The target was an AIG1-type G domain-containing protein from Percomorphaceae, possibly a single domain of it. Its site combined exposed loops, a strand and short helical stretches, and the binder was a nanobody.

Target sequence: TVKISVVTSGQTFGAHDELLNQLGRKLELLQTDRDRSSVTMLFCPITSRVGSDVEAAMSNLSGTGDQNVILVLMHHTRDPSYSTAGTDWADVYPNVISSVHVLFHESVPGLLTCSQNNMAVDQMLRKL

Starting nanobody: QVQLQESGGGLVQPGGSLRLSCAASGSTYDLDVMGWYRQDPGKGRELVALIITPTKTHYAGSVKGRFTISRDNAKNTVYLEMSSLKPEDTAVYYCNALADIGPGLIERFWGQGTQVTVSS

Numbering ran sequentially along each chain, without an antibody scheme. All structures and effects on binding were computed, not measured. Each mutant was compared with the parent, the best design up to that point.

## V33D and G104I

Binder Val33 in CDR1 rested against target Trp89, while Gly104 in CDR3 grazed target Thr77 and Tyr82. Where V33D and G104I were made, predicted affinity plunged, and the parent was kept. No reliable pose emerged. A charge beside tryptophan or bulk in place of glycine could have been responsible.

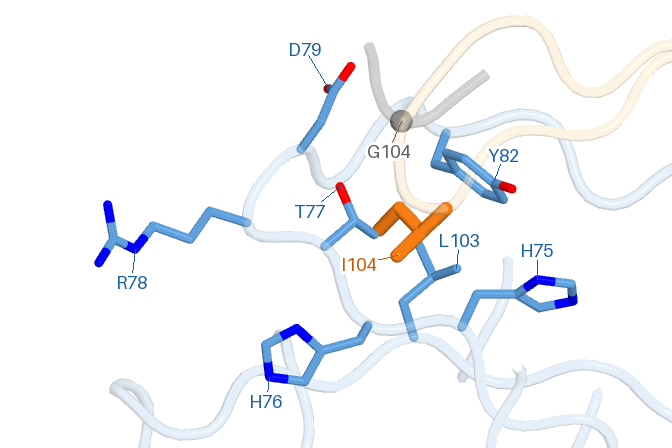
G104I overlaid on the parent's pose near target His76, Thr77 and Tyr82, with the old side chain gray, the new orange and the target blue. Dashes in these pictures mark polar contacts in a single prediction; the text follows the consensus of the predictions, so the two can differ.

## D100T

Asp100 in CDR3 had no stable contact. D100T was expected to strengthen binding and was carried forward. Thr100 only brushed target Ser48, while binder Leu105 gained packing on target Thr77 and binder Ile106 lost it on target Tyr82. These shifts explained little, though a small neutral residue may have suited the spot.

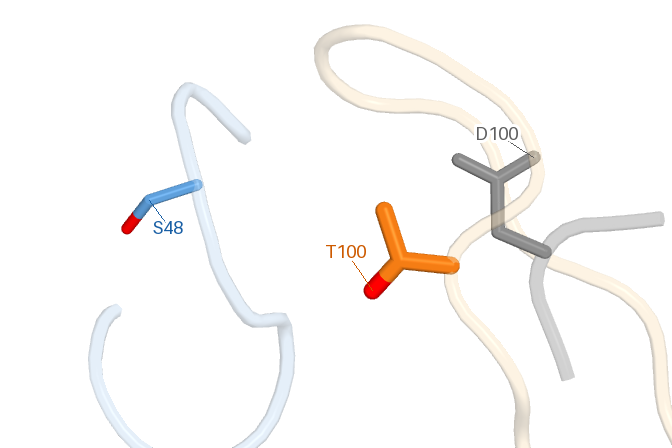
D100T beside target Ser48.

## L98H, T100Q and R108K

In CDR3, Leu98 skimmed target Ala85 to Thr87, Thr100 brushed target Ser48, and Arg108 packed on target Ala85 and hydrogen-bonded to the Gly86 backbone. Carrying L98H, T100Q and R108K, the binder formed a much weaker modelled interaction, so all were dropped. His98 packed on target Gly86 and Thr87, Gln100 bonded to the target's Ser48 backbone, and Lys108 kept packing without its hydrogen bond. No single cause stood out.

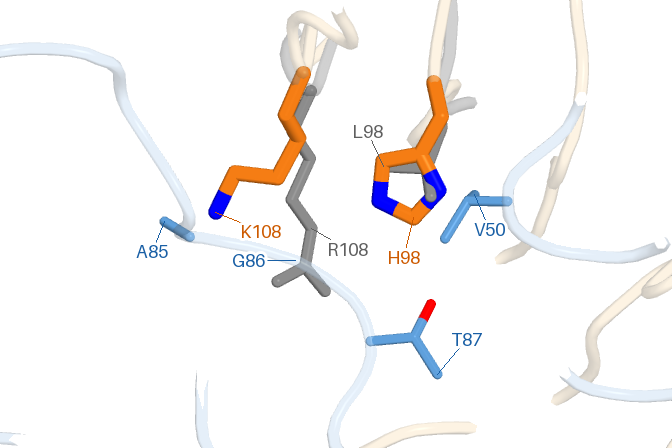
R108K and L98H near target Ala85, Gly86 and Thr87.

## L98E and P103R

Binder Leu98 lay loosely against target Ala85 to Thr87, and Pro103 in CDR3 just reached target His76. With L98E and P103R, predicted affinity climbed, giving a new parent. Glu98 hydrogen-bonded to the backbone and side chain of target Thr87, while Arg103 packed on target His76 and formed a salt bridge with Glu106. Both plausibly helped by finding polar partners, although binder Asp30 lost a salt bridge to target Arg49.

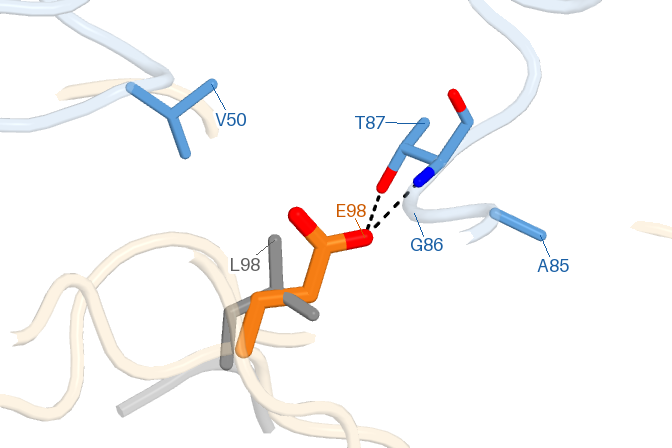
L98E beside target Gly86 and Thr87.

## L31F and I106V

Leu31 in CDR1 hydrogen-bonded through its backbone to target Arg49. Ile106 in CDR3 packed on target Val50 and His75, its backbone bonding to Tyr82. Together, L31F and I106V were predicted to strengthen binding, and both stayed. Phe31 kept the same bond. Val106 added packing on target Ile46 and backbone bonds to His75 and Thr84, and binder Asp30 and Asp32 gained salt bridges to target Arg49. The shorter valine perhaps seated the loop more closely.

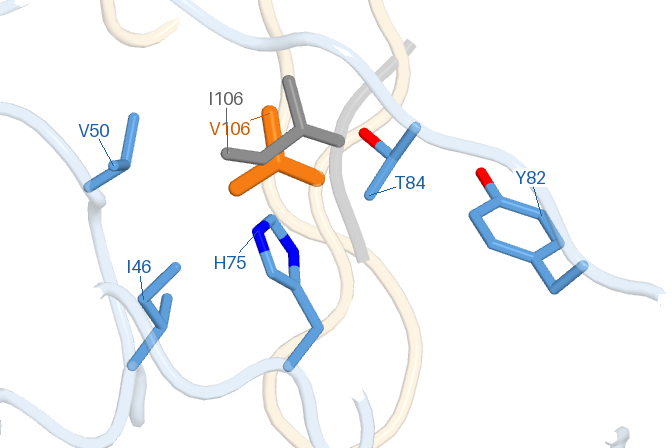
I106V among target Ile46, Val50, His75, Tyr82 and Thr84.

## I52L and R103H

Ile52 in CDR2 lay against target Gly51 and Trp89, and binder Arg103 engaged target His76 and Glu106. Carrying I52L and R103H, the binder formed a far weaker predicted interaction, and the parent stood. Leu52 lost the tryptophan contact, and His103 had a backbone bond to target His76 but no salt bridge. Altered branching and lost charge were both plausible causes.

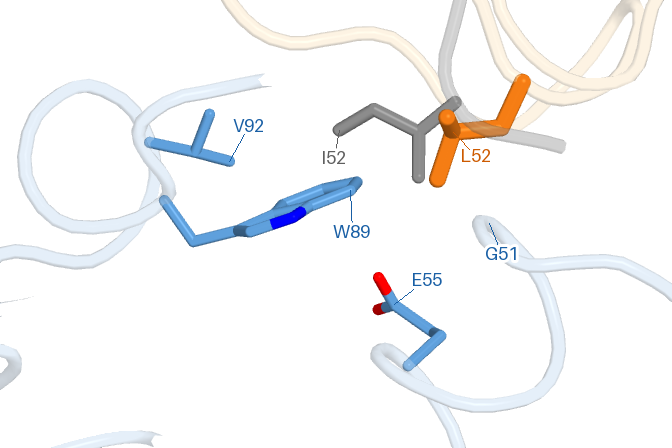
I52L near target Gly51, Glu55, Trp89 and Val92.

## V33S, I52P and L105A

Binder Val33 now only skirted target Val50, Gly51, Thr87 and Trp89. Binder Ile52 packed on target Gly51 and Trp89, and Leu105 in CDR3 on target His75, Thr77 and Tyr82. Where V33S, I52P and L105A were made, computed affinity fell steeply, and none was retained. Ser33 grazed only target Thr87, Pro52 met target Trp89 and Val92, and Ala105 kept only target Tyr82. Salt bridges to target Glu55 and Glu106 also vanished. Shrinking three hydrophobic side chains probably loosened the fit.

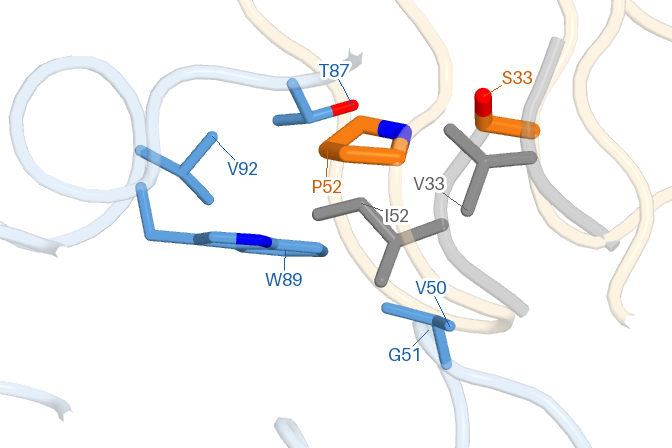
I52P and V33S near target Gly51, Thr87, Trp89 and Val92.

## I101V

Ile101 in CDR3 made no lasting contact with the target. I101V was expected to leave binding about unchanged, and the parent remained. Val101 made none either, so the missing methyl group presumably mattered little.

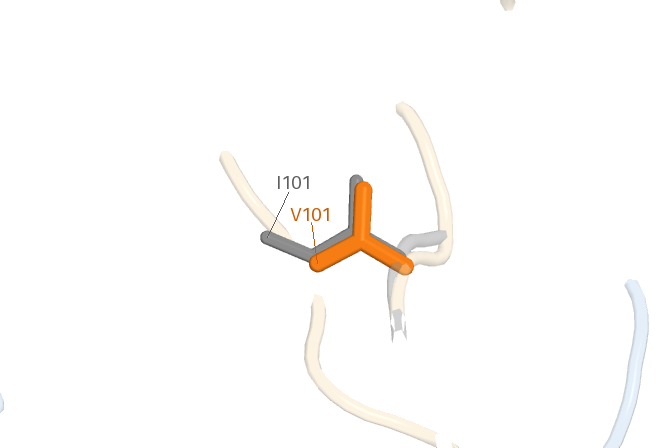
I101V, with no target residue close enough to draw.

## D30N and I52Q

Asp30 in CDR1 formed a salt bridge with target Arg49, and binder Ile52 covered target Gly51 and Trp89. Bearing D30N and I52Q, the binder made a much weaker modelled interaction, and the mutant was discarded. The pose changed, and neither new residue held a contact. Neutralizing one anchor while making another polar likely unseated it.

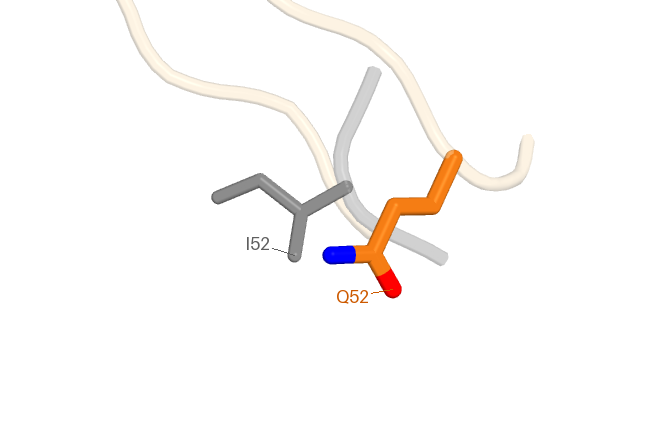
I52Q with the two binders overlaid and no target residue close enough to draw.

## F31L, E107L and R108E

Binder Phe31 bonded through its backbone to target Arg49, Glu107 in CDR3 grazed target Tyr82, and binder Arg108 packed on and hydrogen-bonded to target Ala85 and Gly86. With F31L, E107L and R108E, predicted affinity was roughly preserved, and the parent was kept. Leu31 and Leu107 matched the old contacts, while Glu108 merely skimmed the target loop. Neither the phenyl ring nor the arginine's bonds appeared essential.

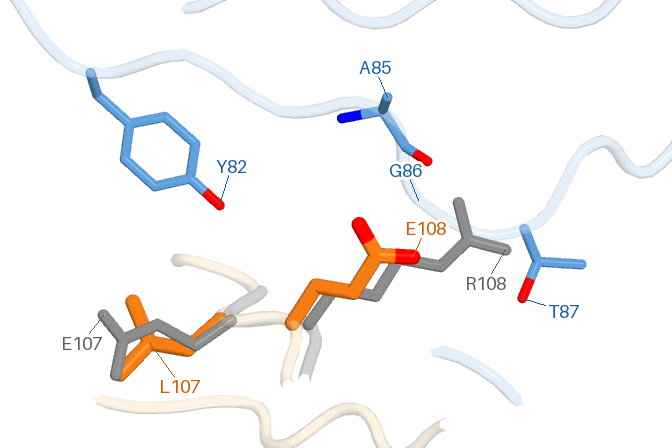
R108E and E107L near target Tyr82, Ala85, Gly86 and Thr87.

## T53K and R103Q

Thr53 in CDR2 lightly touched target Gly51, Ser52 and Glu55, while binder Arg103 lay on target His76 and paired with Glu106. T53K and R103Q were predicted to weaken binding greatly and were rejected. Lys53 only brushed target Ser52, and Gln103 traded the salt bridge for a backbone bond to target Tyr82. Binder Phe31 and Asp32 also lost bonds to target Arg49. Lost charge at 103 was again a suspect, though not isolated.

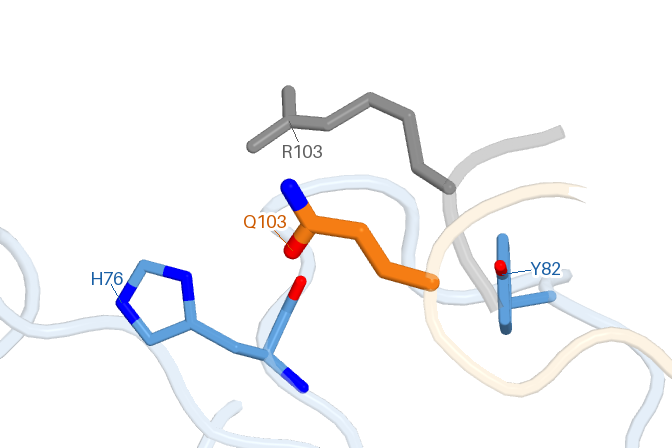
R103Q near target His76 and Tyr82, with the two binders overlaid.

## R103K, E107L and R108S

Binder Arg103 engaged target His76 and Glu106, binder Glu107 grazed target Tyr82, and binder Arg108 held the target's Ala85 and Gly86 backbone. Carrying R103K, E107L and R108S, the binder formed a stronger predicted interaction and became the parent. Lys103 kept both the packing and the salt bridge, Leu107 had no stable contact, and Ser108 scarcely reached the target. The contacts did not account for the gain.

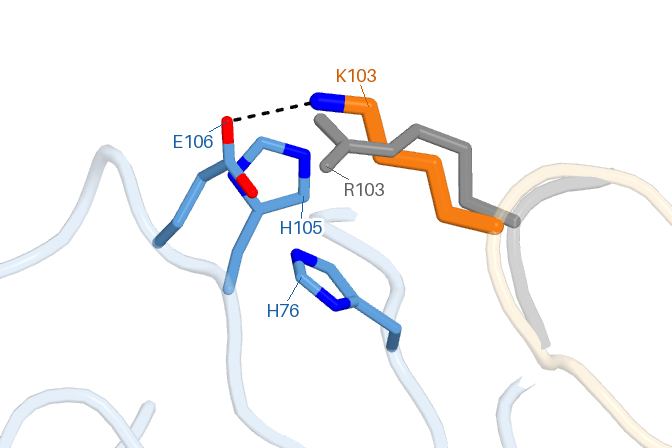
R103K with target His76, His105 and Glu106.

## T100W

Binder Thr100 packed on target Ser48 and hydrogen-bonded to the Val50 backbone. Where T100W was made, modelled affinity dropped sharply, so threonine stayed. Trp100 bonded to the target's Ser48 backbone and lay against Arg49, but binder Asp32 lost its salt bridge to that arginine and its packing on target Val50. The large ring probably crowded CDR1 away.

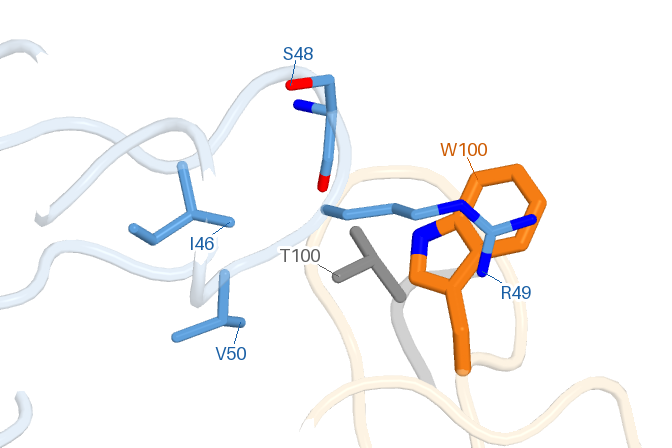
T100W near target Ile46, Ser48, Arg49 and Val50.

## L50Y and V106S

Leu50 in CDR2 lightly touched target Thr87, Trp89 and Val92. Binder Val106 nestled against target Ile46, Val50 and His75, with backbone bonds to His75 and Tyr82. L50Y and V106S were expected to weaken binding severely, and neither was kept. No dependable pose was found. Serine may have underfilled a hydrophobic hollow, or tyrosine may have been too large.

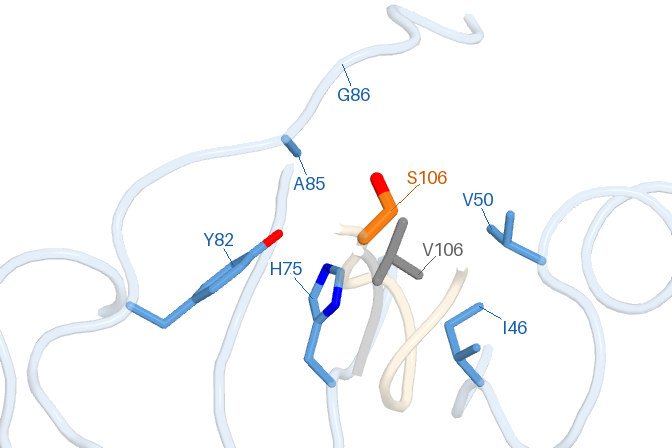
V106S overlaid on the parent's pose near target Ile46, Val50, His75 and Tyr82.

## I52E, T53I and N96I

Binder Ile52 packed on target Gly51 and Trp89, binder Thr53 on target Ser52, and Asn96 in CDR3 grazed target Gly86 and Thr87. Carrying I52E, T53I and N96I, the binder formed a far weaker computed interaction, leaving the parent in place. It took a different pose, with none of the three in stable contact. A charge facing target Trp89 was one likely cause.

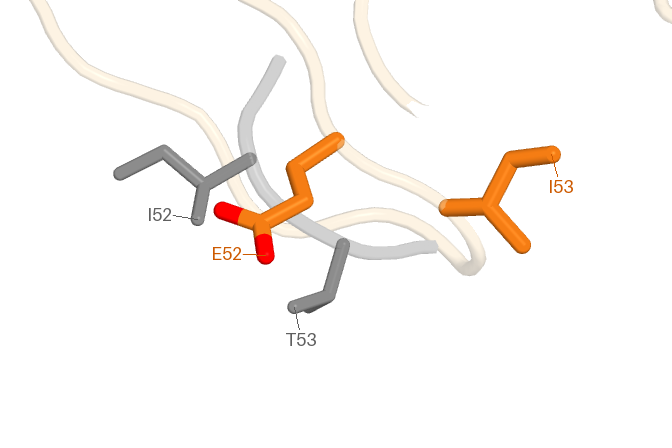
I52E and T53I with the two binders overlaid and no target residue close enough to draw.

## What the predictions favored

The best design carried L31F, L98E, D100T, P103K, I106V, E107L and R108S. It had a confidently modelled interface and was predicted to bind far better than the start.

Final nanobody: QVQLQESGGGLVQPGGSLRLSCAASGSTYDFDVMGWYRQDPGKGRELVALIITPTKTHYAGSVKGRFTISRDNAKNTVYLEMSSLKPEDTAVYYCNAEATIGKGLVLSFWGQGTQVTVSS

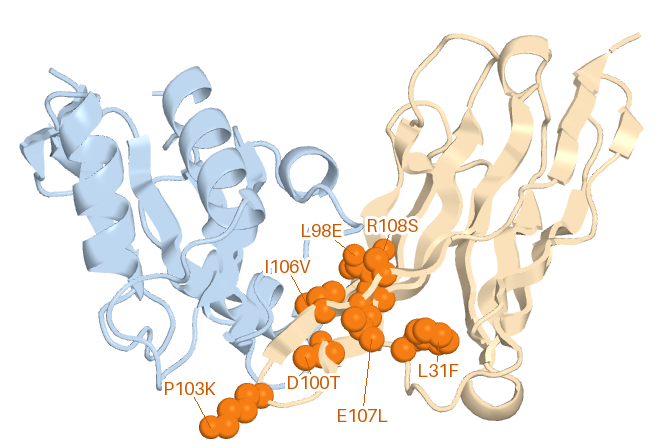
The final complex, with the target pale blue, the binder pale orange and side chains differing from the start as orange spheres.

The predictions favored hydrophobic binder residues in two areas: Val33 and Ile52 against target Trp89, and Leu105 and Val106 against target Ile46, Val50, His75, Thr77 and Tyr82. Around these, binder Asp30 and Asp32 paired with target Arg49, and binder Lys56 and lysine or arginine at 103 with target Glu55 and Glu106, respectively. Binder Glu98 and the small Thr100 hydrogen-bonded to the target backbone, as did His58 and Gly104. Binder positions 31, 101, 107 and 108 appeared tolerant.

The clearest thing to avoid was bulk at binder position 100. Replacing Ile52, removing the charge at 103 or making 33 or 106 polar also accompanied large predicted losses, though always alongside other replacements.